# Mutating a nanobody against desulfoferrodoxin

Target, desulfoferrodoxin: MPNQYEIYKCIHCGNIVEVLHAGGGDLVCCGEPMKLMKEGTSDGAKEKHVPVIEKTANGYKVTVGSVAHPMEEKHWIEWIELVADGVSYKKFLKPGDAPEAEFCIKADKVVAREYCNLHGHWKAEA

Starting nanobody, numbered sequentially along the chain: EVQLQESGGGLVQAGGSLRLSCAASGRTLSNYVTGWFRQAPGKEREFVAEIDGKYGVTYYADSVKGRFTISRDNAKNTVYLQMNSLKPEDTAVYYCAAGVLFGGDMDYWGQGTQVTVSS

Predicted complex (target, then binder):
């Protein structure tokens, strides 16, 4: 059921976990199965969530999204992640931060993911 | 599981007001996005309004902005839709629904309540 890198959320208490090792069992929190927060890959008309990946001299810059996402007390990007060559890098953000992260890595292919507290999990590849 | 029960529908003259209620049982709505959707005969179900239980952030369909107000009372485990300045075009079955994310699939649905706006 769970796969490595999947993000699960308890709808009751709000705990969010990432699967590091797929053991085949169900994930349960607060007496209920946790909900898989599947990544979206295409934007709707309102807010832009799909990460934008820009290659830089020293690595990559990831911005959320093609129009800057709100970073407000009740509505913000909780983290931005870059996955490359078997390594996961995360920058955790707070309300008031810019919705962006820079990663100093050299990799030919990368996956960026981000999580919005209201709109969930999103990804892009480059 | 969450069970949702709508109430407050009925017949009303154009320009009038109604208040719909969505009472939940089984789980508290405080960590859900709860919303209202409507379906007129022969049409697709459409989004009306959503509110998150934790922060009270709201979203509205353009067709109802300024006329409808969604609110919640976490202590009563209830979400409300105040509908003002009603138009015949607002005639539909109104459904309460709850899920995890704004704009996402809803996990639980009520049975619906009829709203009829006469000219």
């Amino acid at each position: 059921m769970p796969n490595q890198y999947e993000i699960y959320k308890c709808i009751h208490c709000g705990n969010i976990v990432e699967v590091l090792h797929a053991g085949g069992g169900d994930l349960v929190c607060c007496g209920e199965p946790m909900k898989l927060m599947k990544e979206g890959t295409s934007d709707g008309a309102k807010e832009k969530h799909v990460p934008v990946i820009e290659k830089t001299a020293n690595g990559y810059k990831v911005t959320v999204g093609s129009v800057a996402h709100p970073m407000e007390e009740k509505h913000w990007i909780e983290w931005i992640e870059l996955v490359a060559d078997g390594v996961s890098y995360k920058k955790f953000l707070k309300p008031g931060d810019a919705p962006e992260a820079e990663f100093c890595i050299k990799a030919d292919k990368v996956v960026a993911r981000e999580y919005c507290n209201l709109h969930g999990h999103w990804k892009a590849e480059a | 599981e969450v069970q949702l029960q709508e109430s407050g529908g009925g017949l009303v003259q154009a320009g009038g007001s109604l208040r719909l209620s969505c009472a939940a049982s089984g789980r508290t709505l405080s960590n859900y996005v709860t919303g209202w959707f409507r379906q007129a005969p022969g049409k697709e179900r459409e989004f009306v309004a959503e509110i998150d239980g934790k922060y009270g952030v709201t979203y509205y369909a353009d067709s109802v902005k300024g006329r409808f107000t969604i609110s919640r009372d976490n202590a009563k485990n209830t979400v409300y839709l105040q509908m003002n300045s009603l138009k015949p075009e607002d005639t539909a079955v109104y459904y309460c629904a709850a899920g995890v994310l704004f704009g996402g699939d809803m996990d639980y649905w009520g049975q619906g309540t009829q709203v009829t706006v006469s000219s």

All structures here, and all verdicts on whether a mutation helps, harms or preserves binding, are computed rather than measured.

## The three CDR loops

What does N31H/Y55R do to the starting design?

Prediction: The variant ranks far lower. Originally, N31 in CDR1 hydrogen-bonds to the backbone of target H12, and Y55 in CDR2 rests against target K74. The model cannot place the variant reliably, so its contacts are unknown. Arginine beside a lysine may be repelled, but either mutation could be responsible. The starting sequence remains the working design.

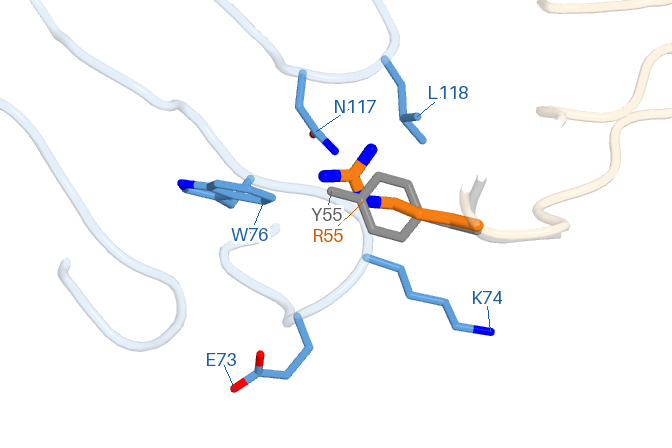
Y55R, with the old side chain in gray, the new one in orange, and target residues including K74 and W76 in blue. Here and below, any dashes link polar atoms that lie close in one sampled model; the text follows the consensus of the predictions, so the two can differ.

How does G99M in CDR3 fare?

Prediction: By the model, it is less likely to bind, and G99 stays. The glycine has no lasting contact with the target, and the methionine variant has no dependable bound structure. The loop may need glycine's small size or backbone flexibility.

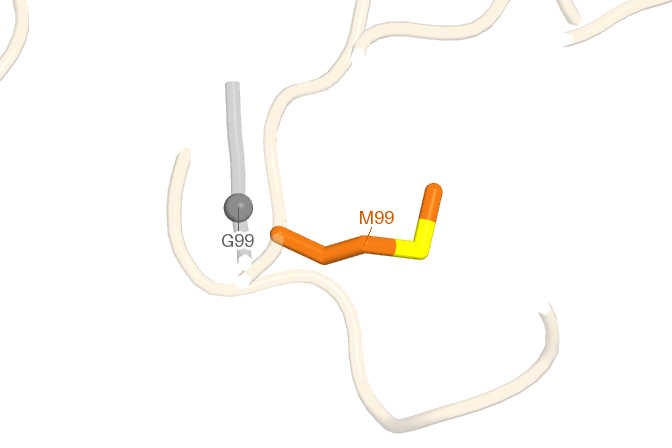
G99M, with no target residue near enough to be drawn.

What happens with R27H/Y32N in CDR1?

Prediction: The ranking is about level, and the working design is unchanged. Binder R27 lies against target E32 and forms a salt bridge with it, whereas H27 leans on target I11. Binder Y32 packs against I11, whereas N32 hydrogen-bonds to its backbone. The new interactions may offset the lost ones.

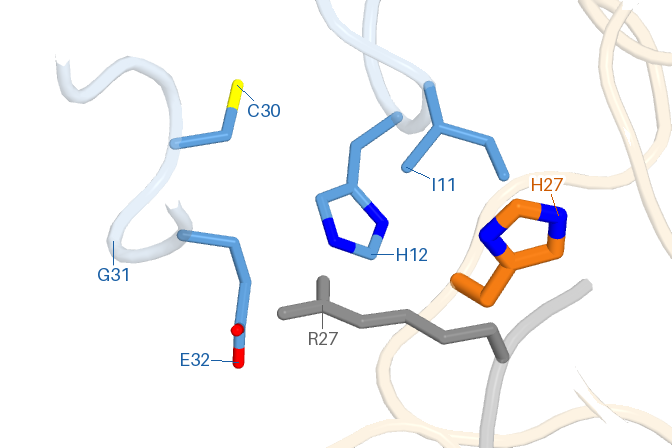
R27H near target I11, H12 and E32.

And G99R in CDR3?

Prediction: This variant is much less likely to bind, by the model, and is dropped. It yields no trustworthy pose, so contacts cannot explain the result. Since methionine and arginine both rank below glycine, a long side chain probably disturbs the loop, and a charge may add to the cost.

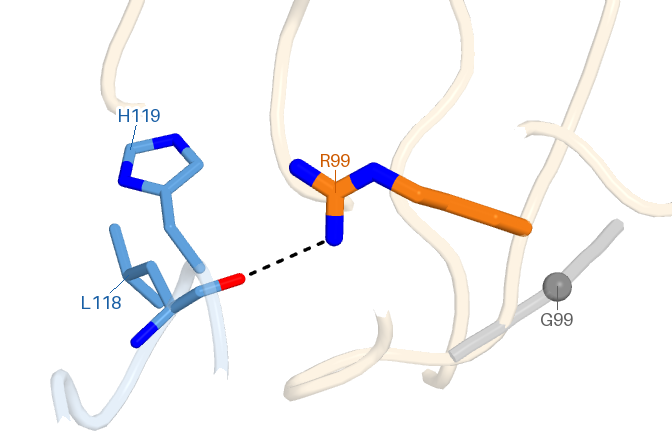
G99R with target L118 and H119.

## CDR3 and its neighboring loops

What comes of Y32A/F102I, in CDR1 and CDR3?

Prediction: The pair ranks higher and becomes the working design. Binder A32 still touches target I11 despite losing the ring. Binder I102 keeps phenylalanine's packing and backbone-to-backbone hydrogen bond with target L118, adding contact with target H119 and a backbone hydrogen bond to target S42.

Nearby, binder G103 pairs its backbone with that of target D43 and binder D107 settles against target K35, while binder L101 leaves target G120. Isoleucine may let CDR3 seat more closely, though its effect cannot be separated from alanine's.

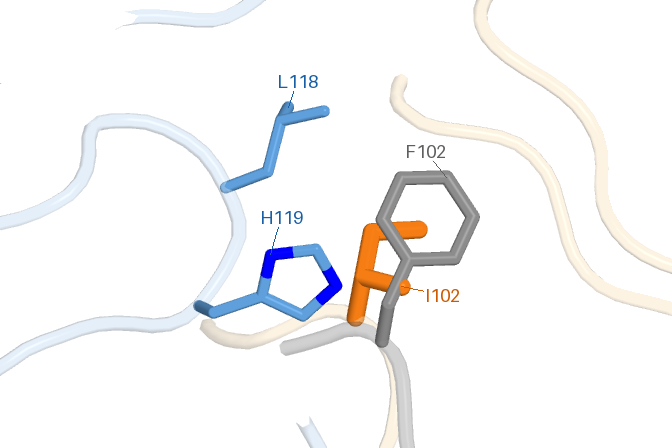
F102I beside target L118 and H119.

Where does Y55L/D107Y, in CDR2 and CDR3, rank?

Prediction: Lower than the working design, so neither mutation is kept. Binder Y55 spans target K74 and W76, but leucine reaches only K74. Binder Y107 still lies against target K35 but cannot form aspartate's salt bridge. Backbone hydrogen bonds from binder E1 to target E32 and binder I102 to target S42 also disappear. Added packing at target G120 and E32 apparently does not make up for these losses.

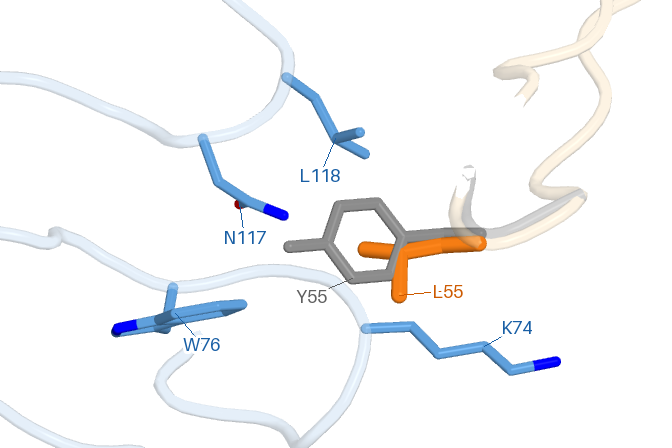
Y55L with target K74, W76, N117 and L118.

What is the effect of S30P in CDR1?

Prediction: Binding is about as likely as before, by the model, and S30 stays. Serine has no persistent target contact, and proline only grazes target H12. Binder L101 trades target H119 for G120. Position 30 seems too peripheral to matter much.

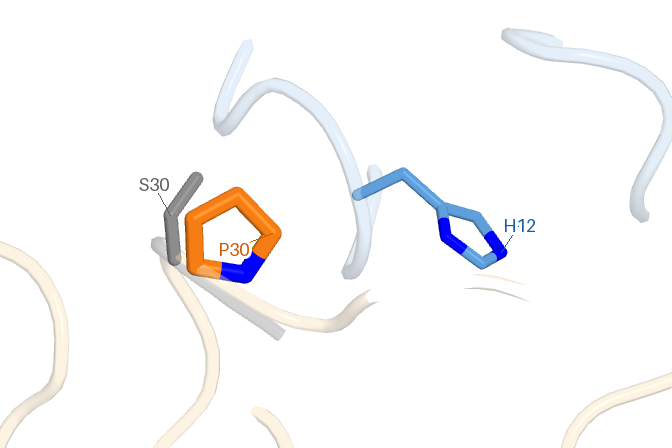
S30P near target H12.

How does the model judge V100E/Y108K in CDR3?

Prediction: It ranks the variant far lower, and the working design stands. Binder V100 sits among target I11, K35 and M37, while binder Y108 touches I11 and hydrogen-bonds to target E32. No reliable pose emerges after mutation. Placing charges against this largely nonpolar patch is plausibly costly, because charged groups must shed water to fit there.

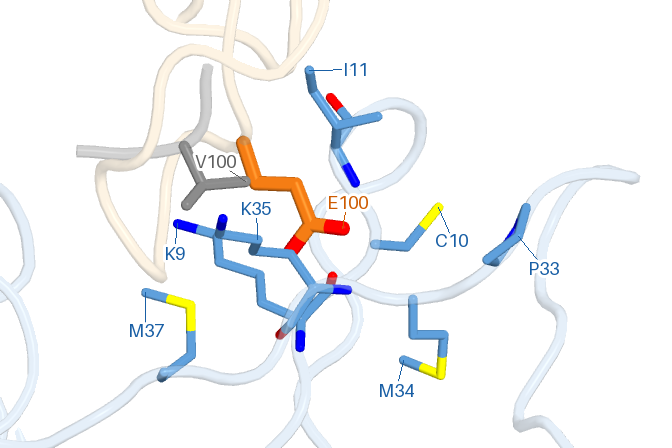
V100E laid onto the earlier design's pose, among target residues including I11, K35 and M37.

What about S30N/G103E, in CDR1 and CDR3?

Prediction: The rank hardly moves, and the pair is not adopted. Binder N30, like serine, makes no stable contact. Binder E103 forms a salt bridge with target K46 in place of glycine's backbone bond to target D43. Binder I102 loses its bond to target S42, while binder L101 gains contact with target G120. This looks like an even trade.

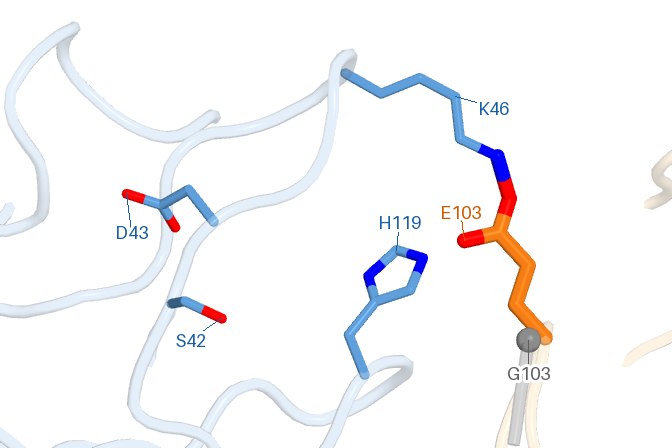
G103E with target S42, D43, K46 and H119.

## Around target I11, H12 and K74

What follows from T28V/G103L, in CDR1 and CDR3?

Prediction: The variant is more likely to bind, by the model, and both mutations join the working design. Binder T28 makes a backbone hydrogen bond to target H12, whereas valine packs against both I11 and H12. Binder N31 shifts its hydrogen bond from the backbone of target H12 to that of I11, and binder R27 lets go of target H12 and C30.

In CDR3, L103 keeps the backbone bond to target D43 and adds packing against it. Both new side chains appear to offer useful nonpolar surface.

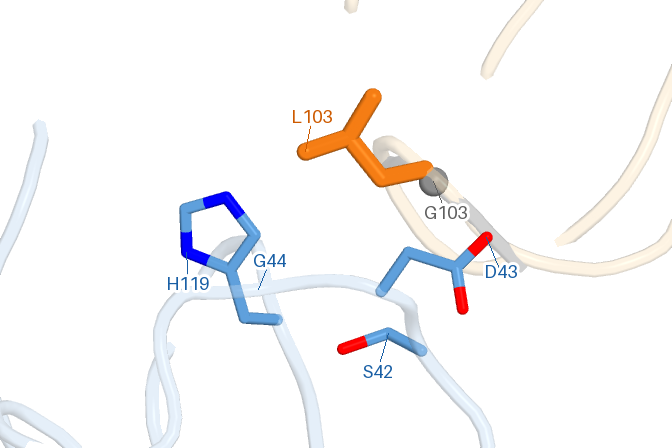
G103L with target S42, D43, G44 and H119.

How does Y55R/Y108H, in CDR2 and CDR3, compare?

Prediction: It falls far below the working design and is set aside. Binder R55 retains tyrosine's contacts with target K74 and W76 but loses N117. Binder H108 still hydrogen-bonds to target E32 but no longer touches I11. CDR1 also reverts to its earlier contacts, with binder V28 leaving target I11 and H12. Reduced packing and a positive charge near K74 may both contribute.

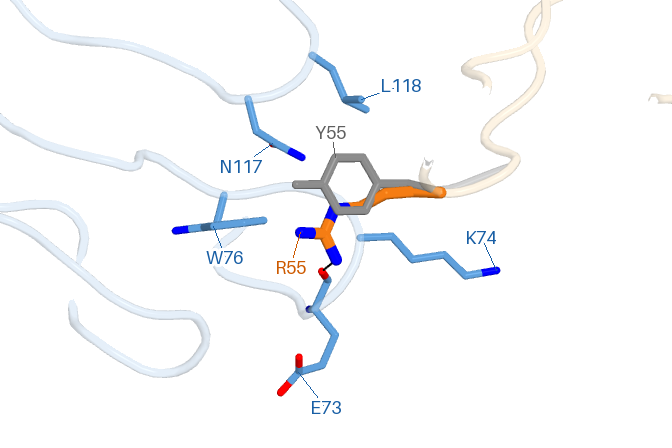
Y55R with target residues including K74, W76 and N117.

What does V28T do on its own?

Prediction: Restoring threonine lowers the rank, so V28 is retained. Packing against target I11 and H12 gives way to a backbone hydrogen bond to H12, and binder R27 and N31 resume their former contacts. Threonine resembles valine with a hydroxyl replacing one methyl group, so this single mutation suggests that nonpolar character is what helps here.

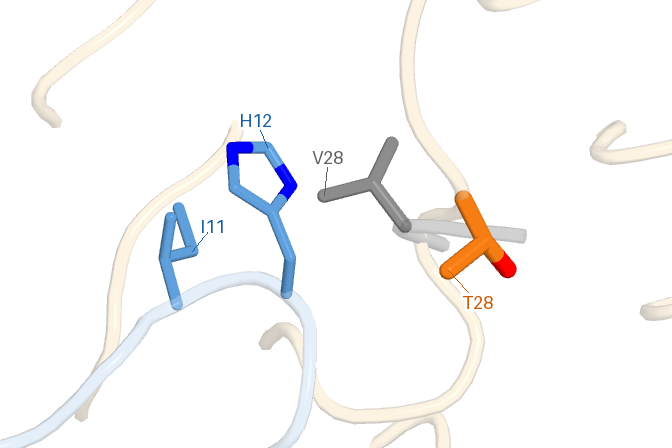
V28T beside target I11 and H12.

Where does V28L/Y55D land?

Prediction: Far lower in the ranking, and it is discarded. Binder L28 touches target I11 but not H12, and binder D55 keeps target K74 while losing W76 and N117. Binder I102 stops packing against target L118, although contacts appear elsewhere with target C13, K74 and G120. Aspartate forms no salt bridge with K74 and may be too short to replace the ring. Leucine may share the blame.

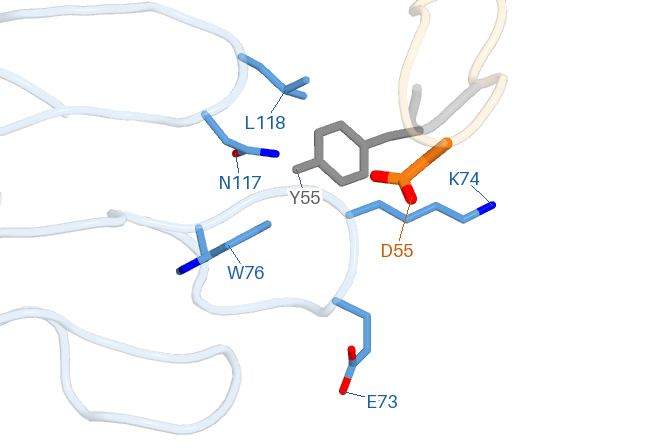
Y55D with target residues including E73, K74 and W76.

What is the result of V28M/N31V in CDR1?

Prediction: The model finds binding less likely, so the working design stays. Binder M28 covers target I11 and H12 as valine does. Binder V31 touches target H12 and C13 but cannot make asparagine's hydrogen bond to the I11 backbone. That loss may outweigh a regained bond from binder I102 to target S42, or flexible methionine may fit less well.

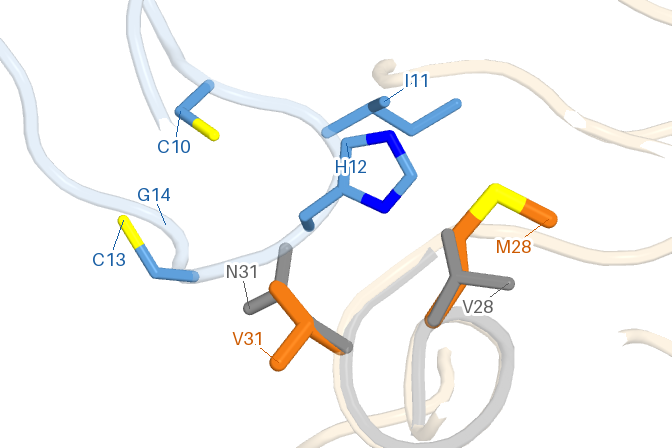
N31V and V28M with target residues including I11, H12 and C13.

## Around target L118 and E32

How does I102M in CDR3 fare?

Prediction: It ranks higher and is carried into the working design. Methionine keeps the packing and backbone pairing with target L118, gives up target H119, and gains a backbone hydrogen bond to target S42. An unbranched, flexible side chain may let the loop's backbone settle more comfortably.

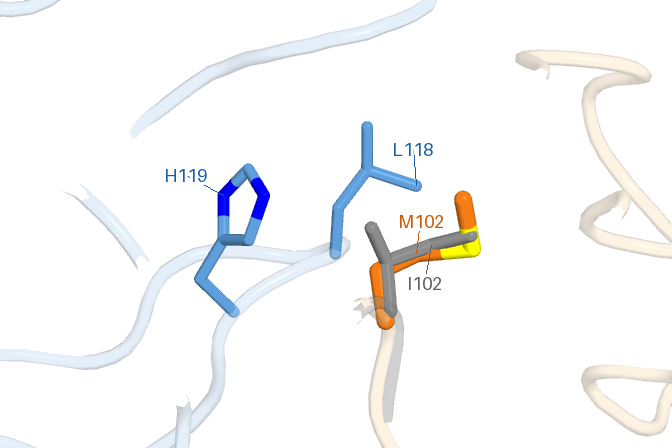
I102M beside target L118 and H119.

What happens with Y108G in CDR3?

Prediction: Binding becomes far less likely, by the model, and Y108 stays. Tyrosine rests on target I11 and hydrogen-bonds to target E32, while glycine holds neither. Binder E1 also loses its bond to E32, and binder V28 leaves target I11 and H12. Despite new packing by binder R27 and L101, the result suggests that this tyrosine anchors its part of the interface.

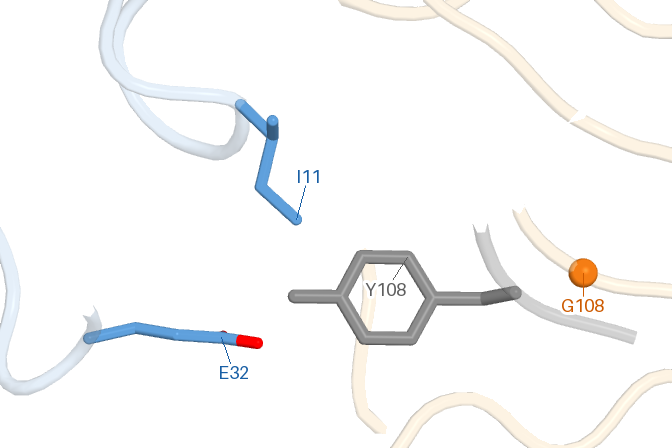
Y108G with target I11 and E32.

And D52N in CDR2?

Prediction: The two designs rank about equally, so D52 remains. Aspartate and asparagine both lie against target L118, and binder L103 picks up contact with target H119. The charge at position 52 appears to matter little.

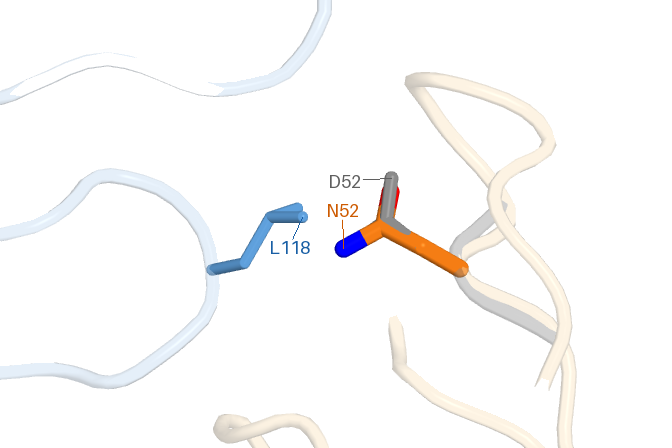
D52N beside target L118.

## The interface as a whole

The best design carries T28V/Y32A/F102M/G103L. It ranks far higher than the starting nanobody, and its interface is predicted with confidence.

Its sequence: EVQLQESGGGLVQAGGSLRLSCAASGRVLSNAVTGWFRQAPGKEREFVAEIDGKYGVTYYADSVKGRFTISRDNAKNTVYLQMNSLKPEDTAVYYCAAGVLMLGDMDYWGQGTQVTVSS

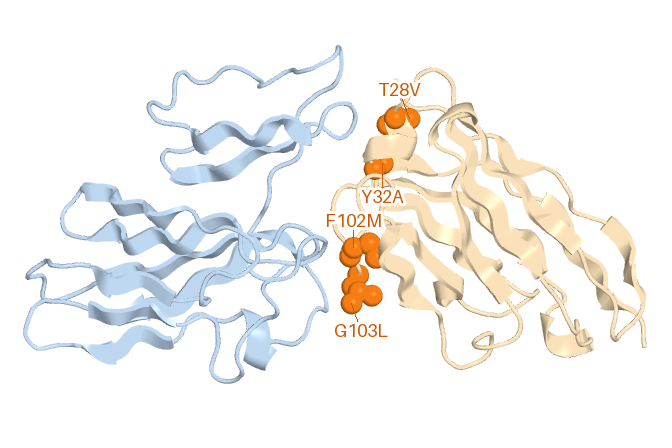
The whole final complex, with the target in pale blue, the binder in pale orange, and side chains that differ from the start as orange spheres.

What does this target want from a binder?

The predictions favor a nonpolar CDR3 stretch held by backbone hydrogen bonds. Binder V100 covers target I11, K35 and M37, and binder L101 covers target M37, T41 and H119. Binder M102 and L103 pair their backbones with target L118 and D43, respectively, with methionine preferred over isoleucine at 102.

Around target I11, they favor a compact nonpolar valine at binder position 28 and a tyrosine at 108, which also bonds to target E32. They also support keeping the binder's aromatic Y55 against target K74, W76 and N117, its hydrogen-bonding N31 by the I11 backbone, and its acidic D107 beside target K35. Evidence for these three, as for A32 and L103, comes only from paired mutations.

Binder positions 30 and 52 tolerate the substitutions tried. The predictions argue against long side chains in place of G99 and against removing the ring at 108. Less directly, they disfavor charged residues at binder positions 55, 100 and 108.